A nanobody against a DUF4377 domain-containing protein

The target was a DUF4377 domain-containing protein from Flavobacteriaceae.

Target sequence: MKTIFFMFLSLTALMGKPTIQDSVVEATYNGYVDEMYEFTDADGSTYGFAEIEASAAQKYDLDSTDLVGKLFRVTYKMDTAVDEEDEEYDIYVIVDLKVLE

Starting nanobody, numbered sequentially: QVQLVESGGGSVQAGGSLRLSCAASGYLLKYYTIGWFRQAPGKEREGVAALSIKSGRTYYADSVKGRFTVSLDNAKNTVYLQMNSLKPEDTALYYCAAAWRRNLRLLDPSYYDYWGQGTQVTVSA

Structure prediction before any mutation:
Amino acid sequence: MKTIFFMFLSLTALMGKPTIQDSVVEATYNGYVDEMYEFTDADGSTYGFAEIEASAAQKYDLDSTDLVGKLFRVTYKMDTAVDEEDEEYDIYVIVDLKVLE
Amino acid sequence: QVQLVESGGGSVQAGGSLRLSCAASGYLLKYYTIGWFRQAPGKEREGVAALSIKSGRTYYADSVKGRFTVSLDNAKNTVYLQMNSLKPEDTALYYCAAAWRRNLRLLDPSYYDYWGQGTQVTVSA
């Protein structure tokens, strides 16, 4: 799945190669579980987001129990994290959120 | 956005203790990690300890483990560095700093966006 904004397409074409683009999923918020923001889509796939960007955190406080059970459009990206032993691993990061009615 | 003010520095004899304070203010502070760094003359700035505000999880450099403790007073938005059993090699200018990303090398200063002015710690033999 890829996220397309018309401005992103212009930037991608200008760079001459595809870059990693944000992804989008529509999923129901399950809560903050084991230091992750957990969502489940309509197919039953579970998404765990280890981090959230400030722009999304400004829109919604996912620590609020009032948001559990709500359907969101989640814009996200993959990024690199480092554990306590200096080993790298992939995480997913929430870039934007929009509650869907 | 985030402002950080250190205090509590001073001079102490080896074996003594000091407590540093990092008063933080700003928007969405709970998402930040607060790190303590130090720089001695002629040396590179190095990570000492860090605390993730949201989780309360703490991290320590090997050189200070067992002697230093980082803690948070949520009501005051203040992170403390309790330094016990101080040694002359702990002499440095101490800084607190703030980083948004929690899942990085938290003792690496390159990940920190906001910095305080520093407070001097001097440990005499």

All structures and binding effects here were computed predictions, and none was measured.

The first step made the replacement Y31T in the binder's CDR1, and the predicted result was a large loss of binding. Y31 had packed against target I52 and A57, whereas the threonine variant could not be placed on the target with confidence. Threonine was probably too small to cover this nonpolar patch.

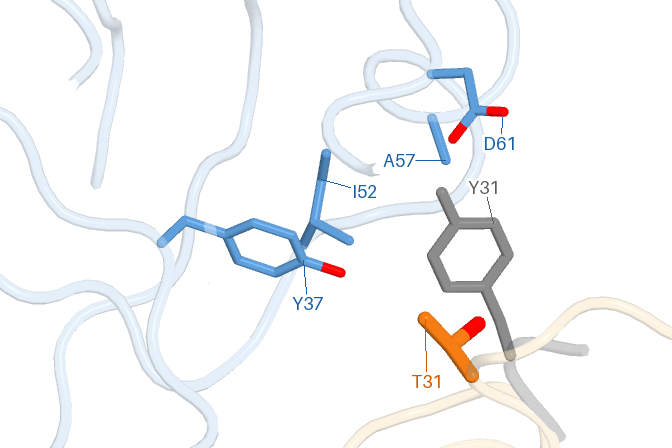
Y31T laid onto the earlier pose near target I52 and A57, with the old side chain gray, the new one orange and target residues blue. Only one of the repeated predictions is pictured each time, with dashes for its possible hydrogen bonds; only those that persist from model to model count as bonds in the text.

With N103V in CDR3, the binder formed a weaker modelled interaction than the starting design. N103 had packed against target E51 and A81, hydrogen-bonded to E51 through both side chain and backbone, and paired its backbone with that of V82. Valine held no stable contact, suggesting that the polar amide helped to seat the loop.

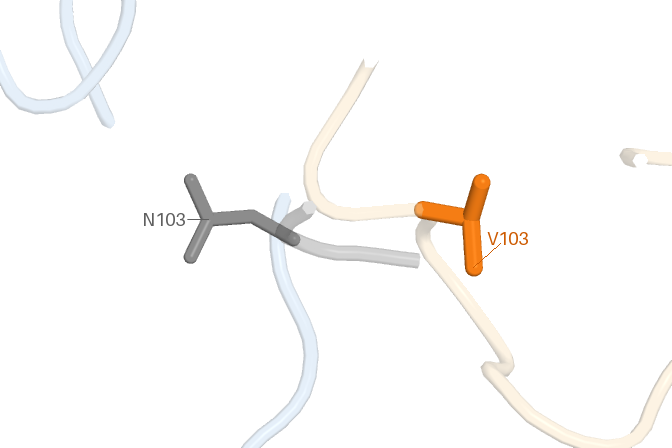
N103V with the old binder laid onto the new pose and no target residue close enough to draw.

S55Y, in CDR2, was expected to weaken binding. The serine had only grazed target E35, while tyrosine packed against Y32 and hydrogen-bonded to Y37. These added contacts did not explain the loss.

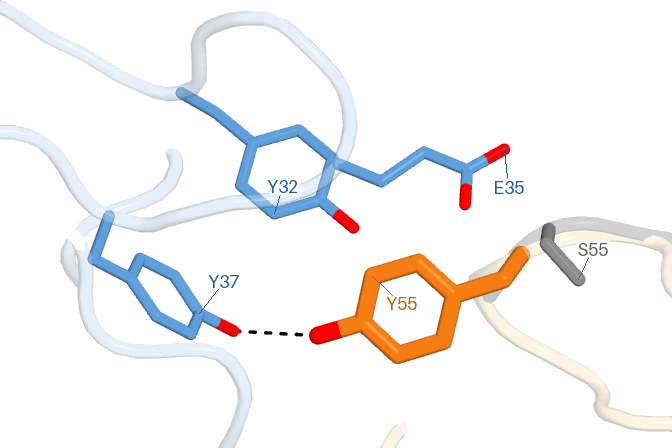
S55Y near target Y32, E35 and Y37.

The prediction for N103Y was a loss. Tyrosine kept the backbone bonds to target E51 and V82 and packed against A50, E51 and A81, but lacked the side-chain hydrogen bond to E51. Extra bulk apparently could not substitute for that bond.

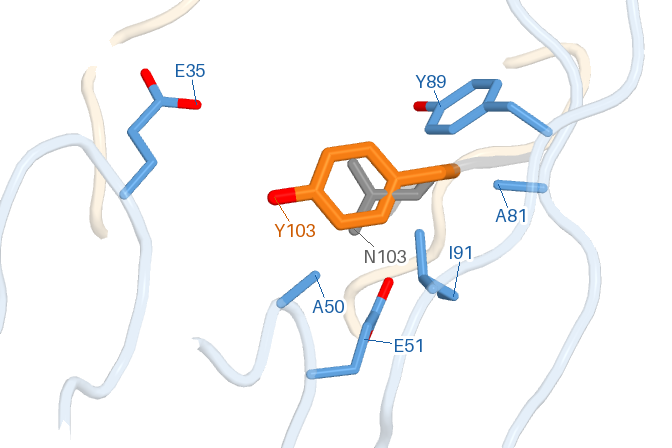
N103Y near target A50, E51 and A81.

Carrying L106K in CDR3, the binder made a stronger computed interaction, and this became the working design. Leucine had made no lasting contact. Lysine brushed target V82, and binder R57 gained packing against E35. A positive charge may have suited the acidic surroundings, although no new salt bridge appeared.

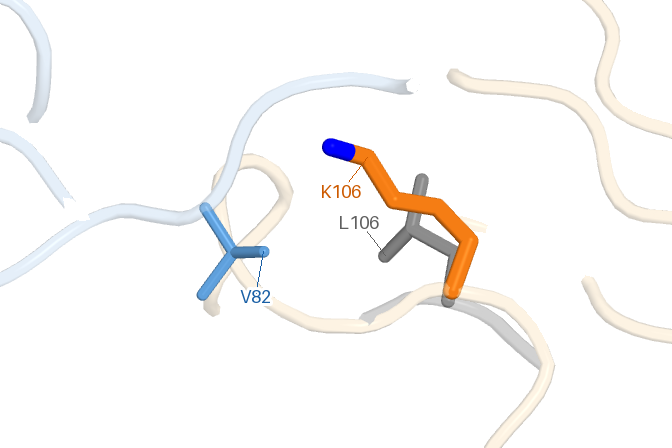
L106K beside target V82.

L28I, in CDR1, was predicted to weaken binding greatly. Both isomers packed against A57 and Q58 on a target helix, but elsewhere binder R57 and Y59 lost their packing against target E35 and E84, respectively. Isoleucine branches closer to the backbone, which may have shifted how the binder sat.

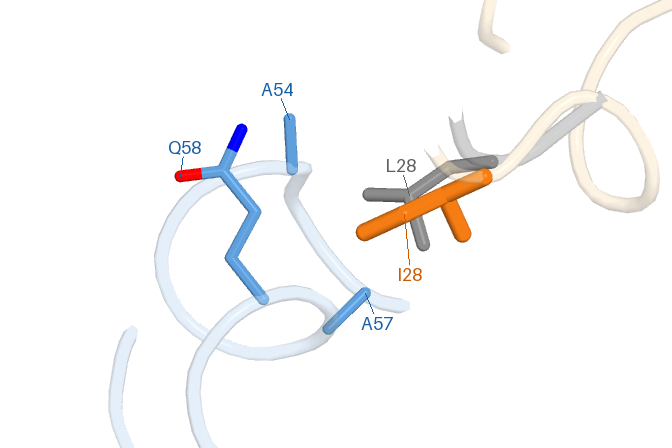
L28I near target A54, A57 and Q58.

The next step combined L28N, K54R, the reversion K106L and S110E, for a large predicted loss. N28 only skimmed target A57 and Q58, and L106 gave up the light touch on V82. In CDR2, R54 kept the lysine's packing on target Y32 and salt bridge to D63, adding a hydrogen bond to Y32. Position 110, in CDR3, had no stable contact before or after. Binder R57 gained a salt bridge to target E84 but lost packing on E35, and binder Y27 left Q58. Poorer helix packing was a plausible cause, though no replacement was isolated.

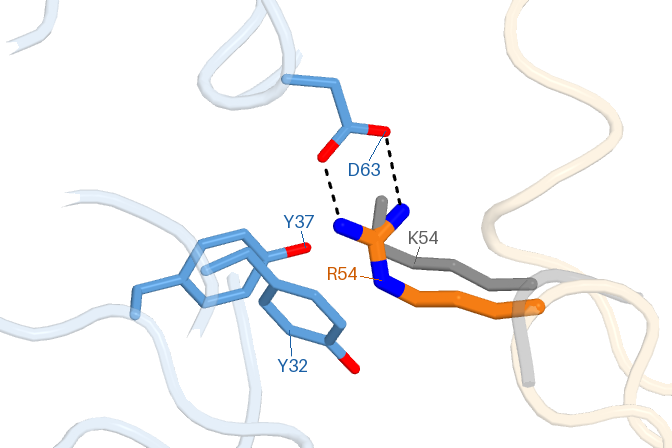
K54R near target Y32, Y37 and D63.

With R105M in CDR3, the modelled interaction fell below that of the working design. Arginine had packed against target V82 and formed a salt bridge with D86. Methionine kept neither, and binder Y27, R57 and Y59 also lost packing. A long side chain without the charge seemed insufficient here.

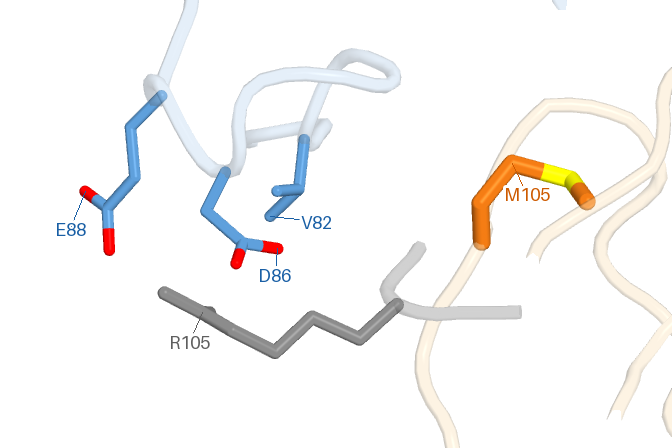
R105M near target V82 and D86.

Y31N was expected to weaken binding sharply. Asparagine gave up the packing against target I52 and A57 and only grazed Y37. Among other shifts, a hydrogen bond to the backbone of target A50 passed from binder R102 to R101. As with threonine, a small polar group appeared unable to stand in for the aromatic ring.

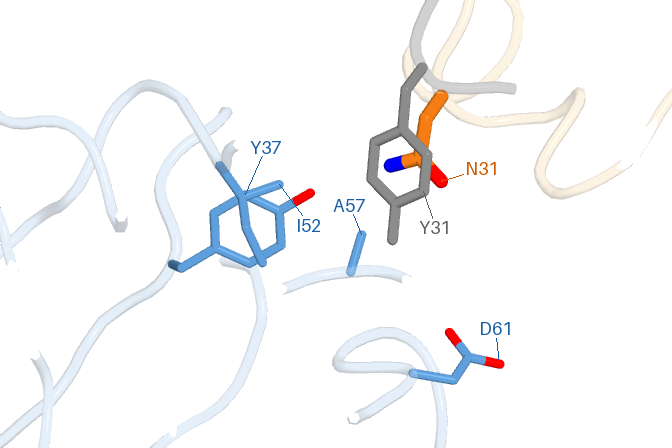
Y31N near target Y37, I52 and A57.

For K54R, R57S, R102S and R105G together, the prediction was a loss. R54 packed against and hydrogen-bonded to both target Y32 and Y37, while keeping the D63 salt bridge. However, S57 in CDR2 lost the salt bridge to target E35. In CDR3, S102 lost hydrogen bonds to target Y32 and the backbone of E35 and A50, and G105 lost the D86 salt bridge. Removing three arginines from an acidic interface probably outweighed the added contacts.

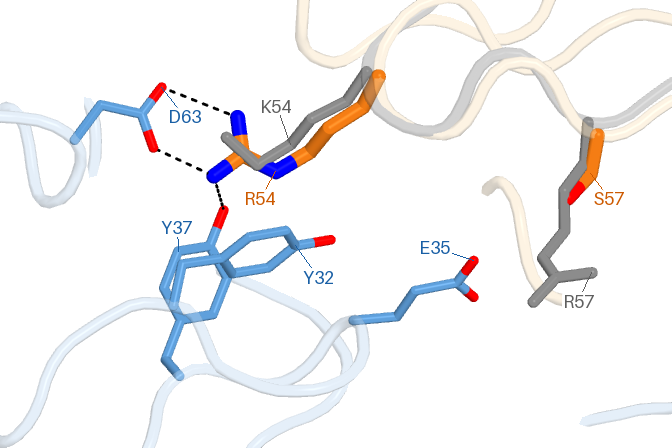
K54R and R57S near target Y32, E35, Y37 and D63.

Carrying L28T, the binder formed a far weaker computed interaction than the working design. Leucine's packing against target A57 and Q58 vanished, and threonine found nothing stable in its place. Together with the isoleucine result, this suggested a need for leucine's shape as well as its nonpolar surface.

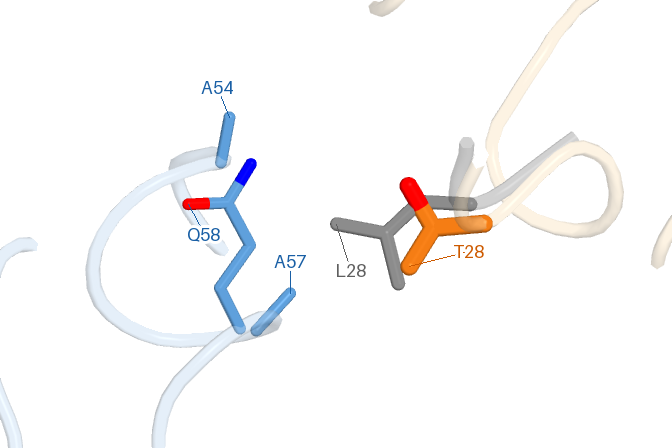
L28T near target A54, A57 and Q58.

S55P was predicted to weaken binding. Proline packed against target E35, which serine had only brushed, and binder N103 gained packing on I91, but binder R57 lost its own packing on E35. Like tyrosine, proline may have fitted this part of CDR2 less comfortably than the small, adaptable serine.

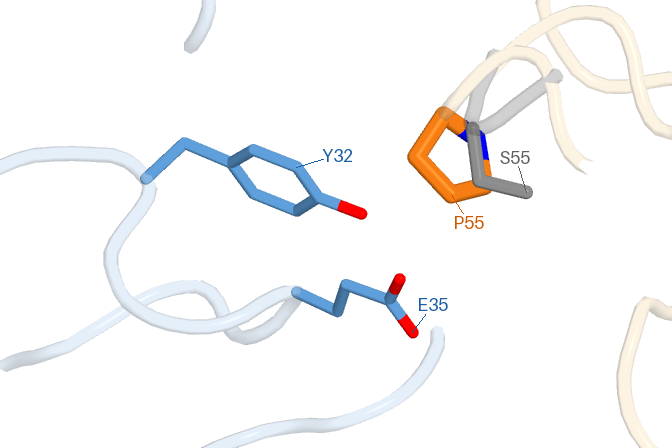
S55P near target Y32 and E35.

Y27S, S52D, K54R and R105K together gave a predicted gain, and all four entered the working design. R54 added hydrogen bonds to target Y32 and Y37 and packing on Y37, while retaining the D63 salt bridge. K105 kept the arginine's contacts with target V82 and D86 and added packing on D86. S27, in CDR1, gave up target Q58, and position 52, in CDR2, stayed without a stable contact. Binder L28, R57 and R102 also shed contacts. A better fit of the two basic residues could explain the gain, but individual contributions remained unresolved.

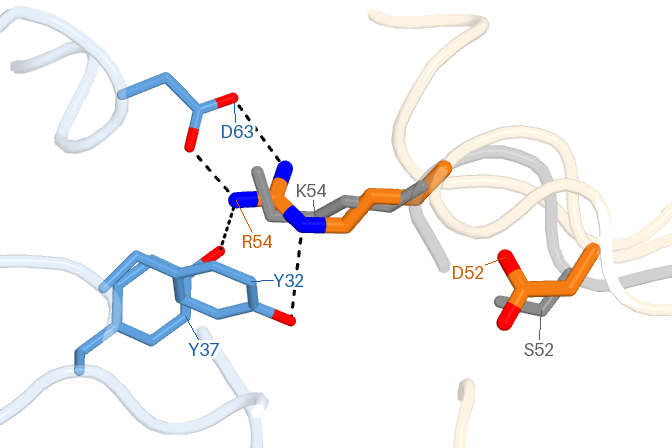
K54R and S52D near target Y32, Y37 and D63.

With S110E alone, the modelled interaction was stronger than that of the working design, and the replacement was kept. Neither serine nor glutamate held a contact with the target. Elsewhere, binder L28 gained packing on target A54 and A57, and binder L104 on V82, while R54 lost its hydrogen bond to Y32. The benefit was presumably indirect, perhaps through the conformation of CDR3.

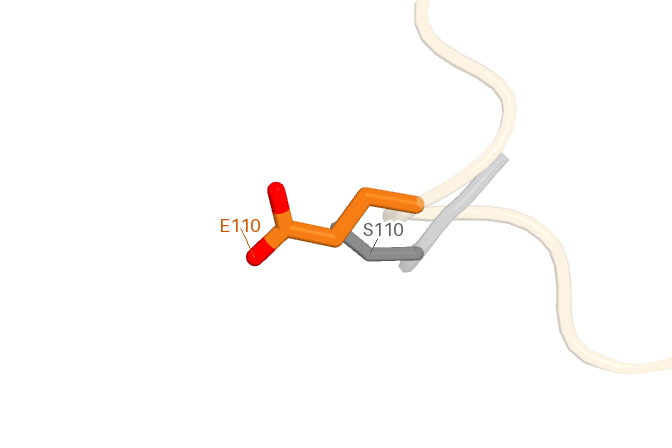
S110E, with no target residue close enough to draw.

K106R was expected to weaken binding. By this stage, the backbone of K106 was hydrogen-bonded to target E84, whereas arginine bonded to the backbone of V82 instead. Binder K105 lost its salt bridge to target D86, and L28 and L104 lost packing. The charge was unchanged, so the larger head group may have disturbed the loop.

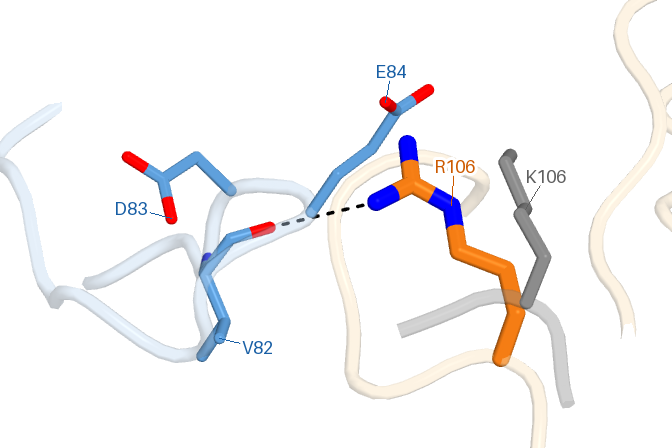
K106R near target V82, D83 and E84.

The prediction for L28N and N103L, made with the reversions R54K and K105R, was a large loss. N28 only grazed target Q58 where leucine had covered A54, A57 and Q58, and K54 lacked the hydrogen bond to Y37. L103 kept its backbone bonds and added packing on target A81 and I91, but lost the side-chain bond to E51. R105 scarcely reached target D86, and binder R101 lost its salt bridges to E51 and D79. With so many contacts weakened, no single replacement could be blamed.

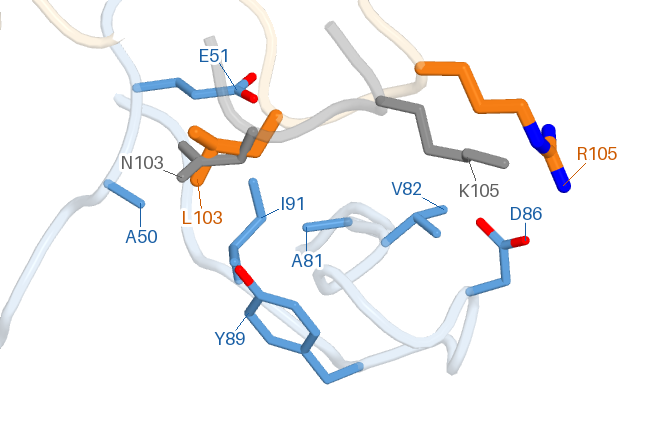
N103L and K105R near target E51, A81, V82, D86 and I91.

Carrying R101K in CDR3, the binder formed a far weaker computed interaction than the working design. Arginine had packed against target E51, formed salt bridges with E51 and D79, and hydrogen-bonded to the backbone of T80. Lysine sustained none of these, and binder L28 lost packing on target A54 and A57. Arginine's broad guanidinium group could probably span partners that a single amino group could not.

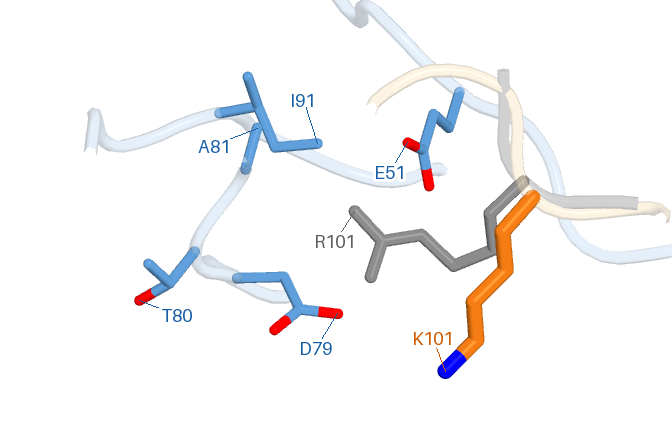
R101K near target E51, D79 and T80.

The best design overall carried Y27S, S52D, K54R, R105K, L106K and S110E. Its predicted binding was far better than that of the start, and its interface was modelled with confidence.

Final sequence: QVQLVESGGGSVQAGGSLRLSCAASGSLLKYYTIGWFRQAPGKEREGVAALDIRSGRTYYADSVKGRFTVSLDNAKNTVYLQMNSLKPEDTALYYCAAAWRRNLKKLDPEYYDYWGQGTQVTVSA

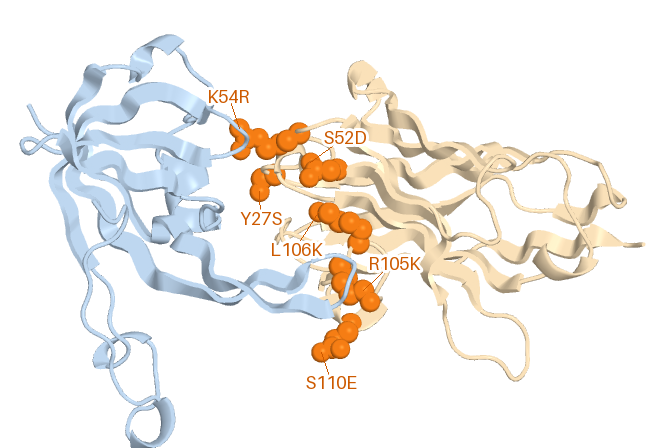
The final complex, with the target pale blue, the binder pale orange and side chains that differ from the start as orange spheres.

The predictions favored a binder that combined nonpolar packing with well-placed positive charges. Leucine at binder position 28 and tyrosine at 31, alongside the unvaried W100, covered the target stretch from I52 to Q58. CDR3 did best with arginine at 101 for target E51 and D79, asparagine at 103 for E51 and the V82 backbone, and lysines at 105 and 106 near V82, E84 and D86. Binder K30, R54, R57 and R102 met the target's acidic D61, D63 and E35, although none of their contributions was isolated. Serine was preferred at binder position 55, and glutamate at 110 helped without a direct contact.

The predictions argued against shrinking Y31, reshaping L28, removing the amide of N103 or stripping basic residues from the interface. They also cautioned against treating lysine and arginine as interchangeable, or accepting added contacts alone as evidence of a better fit.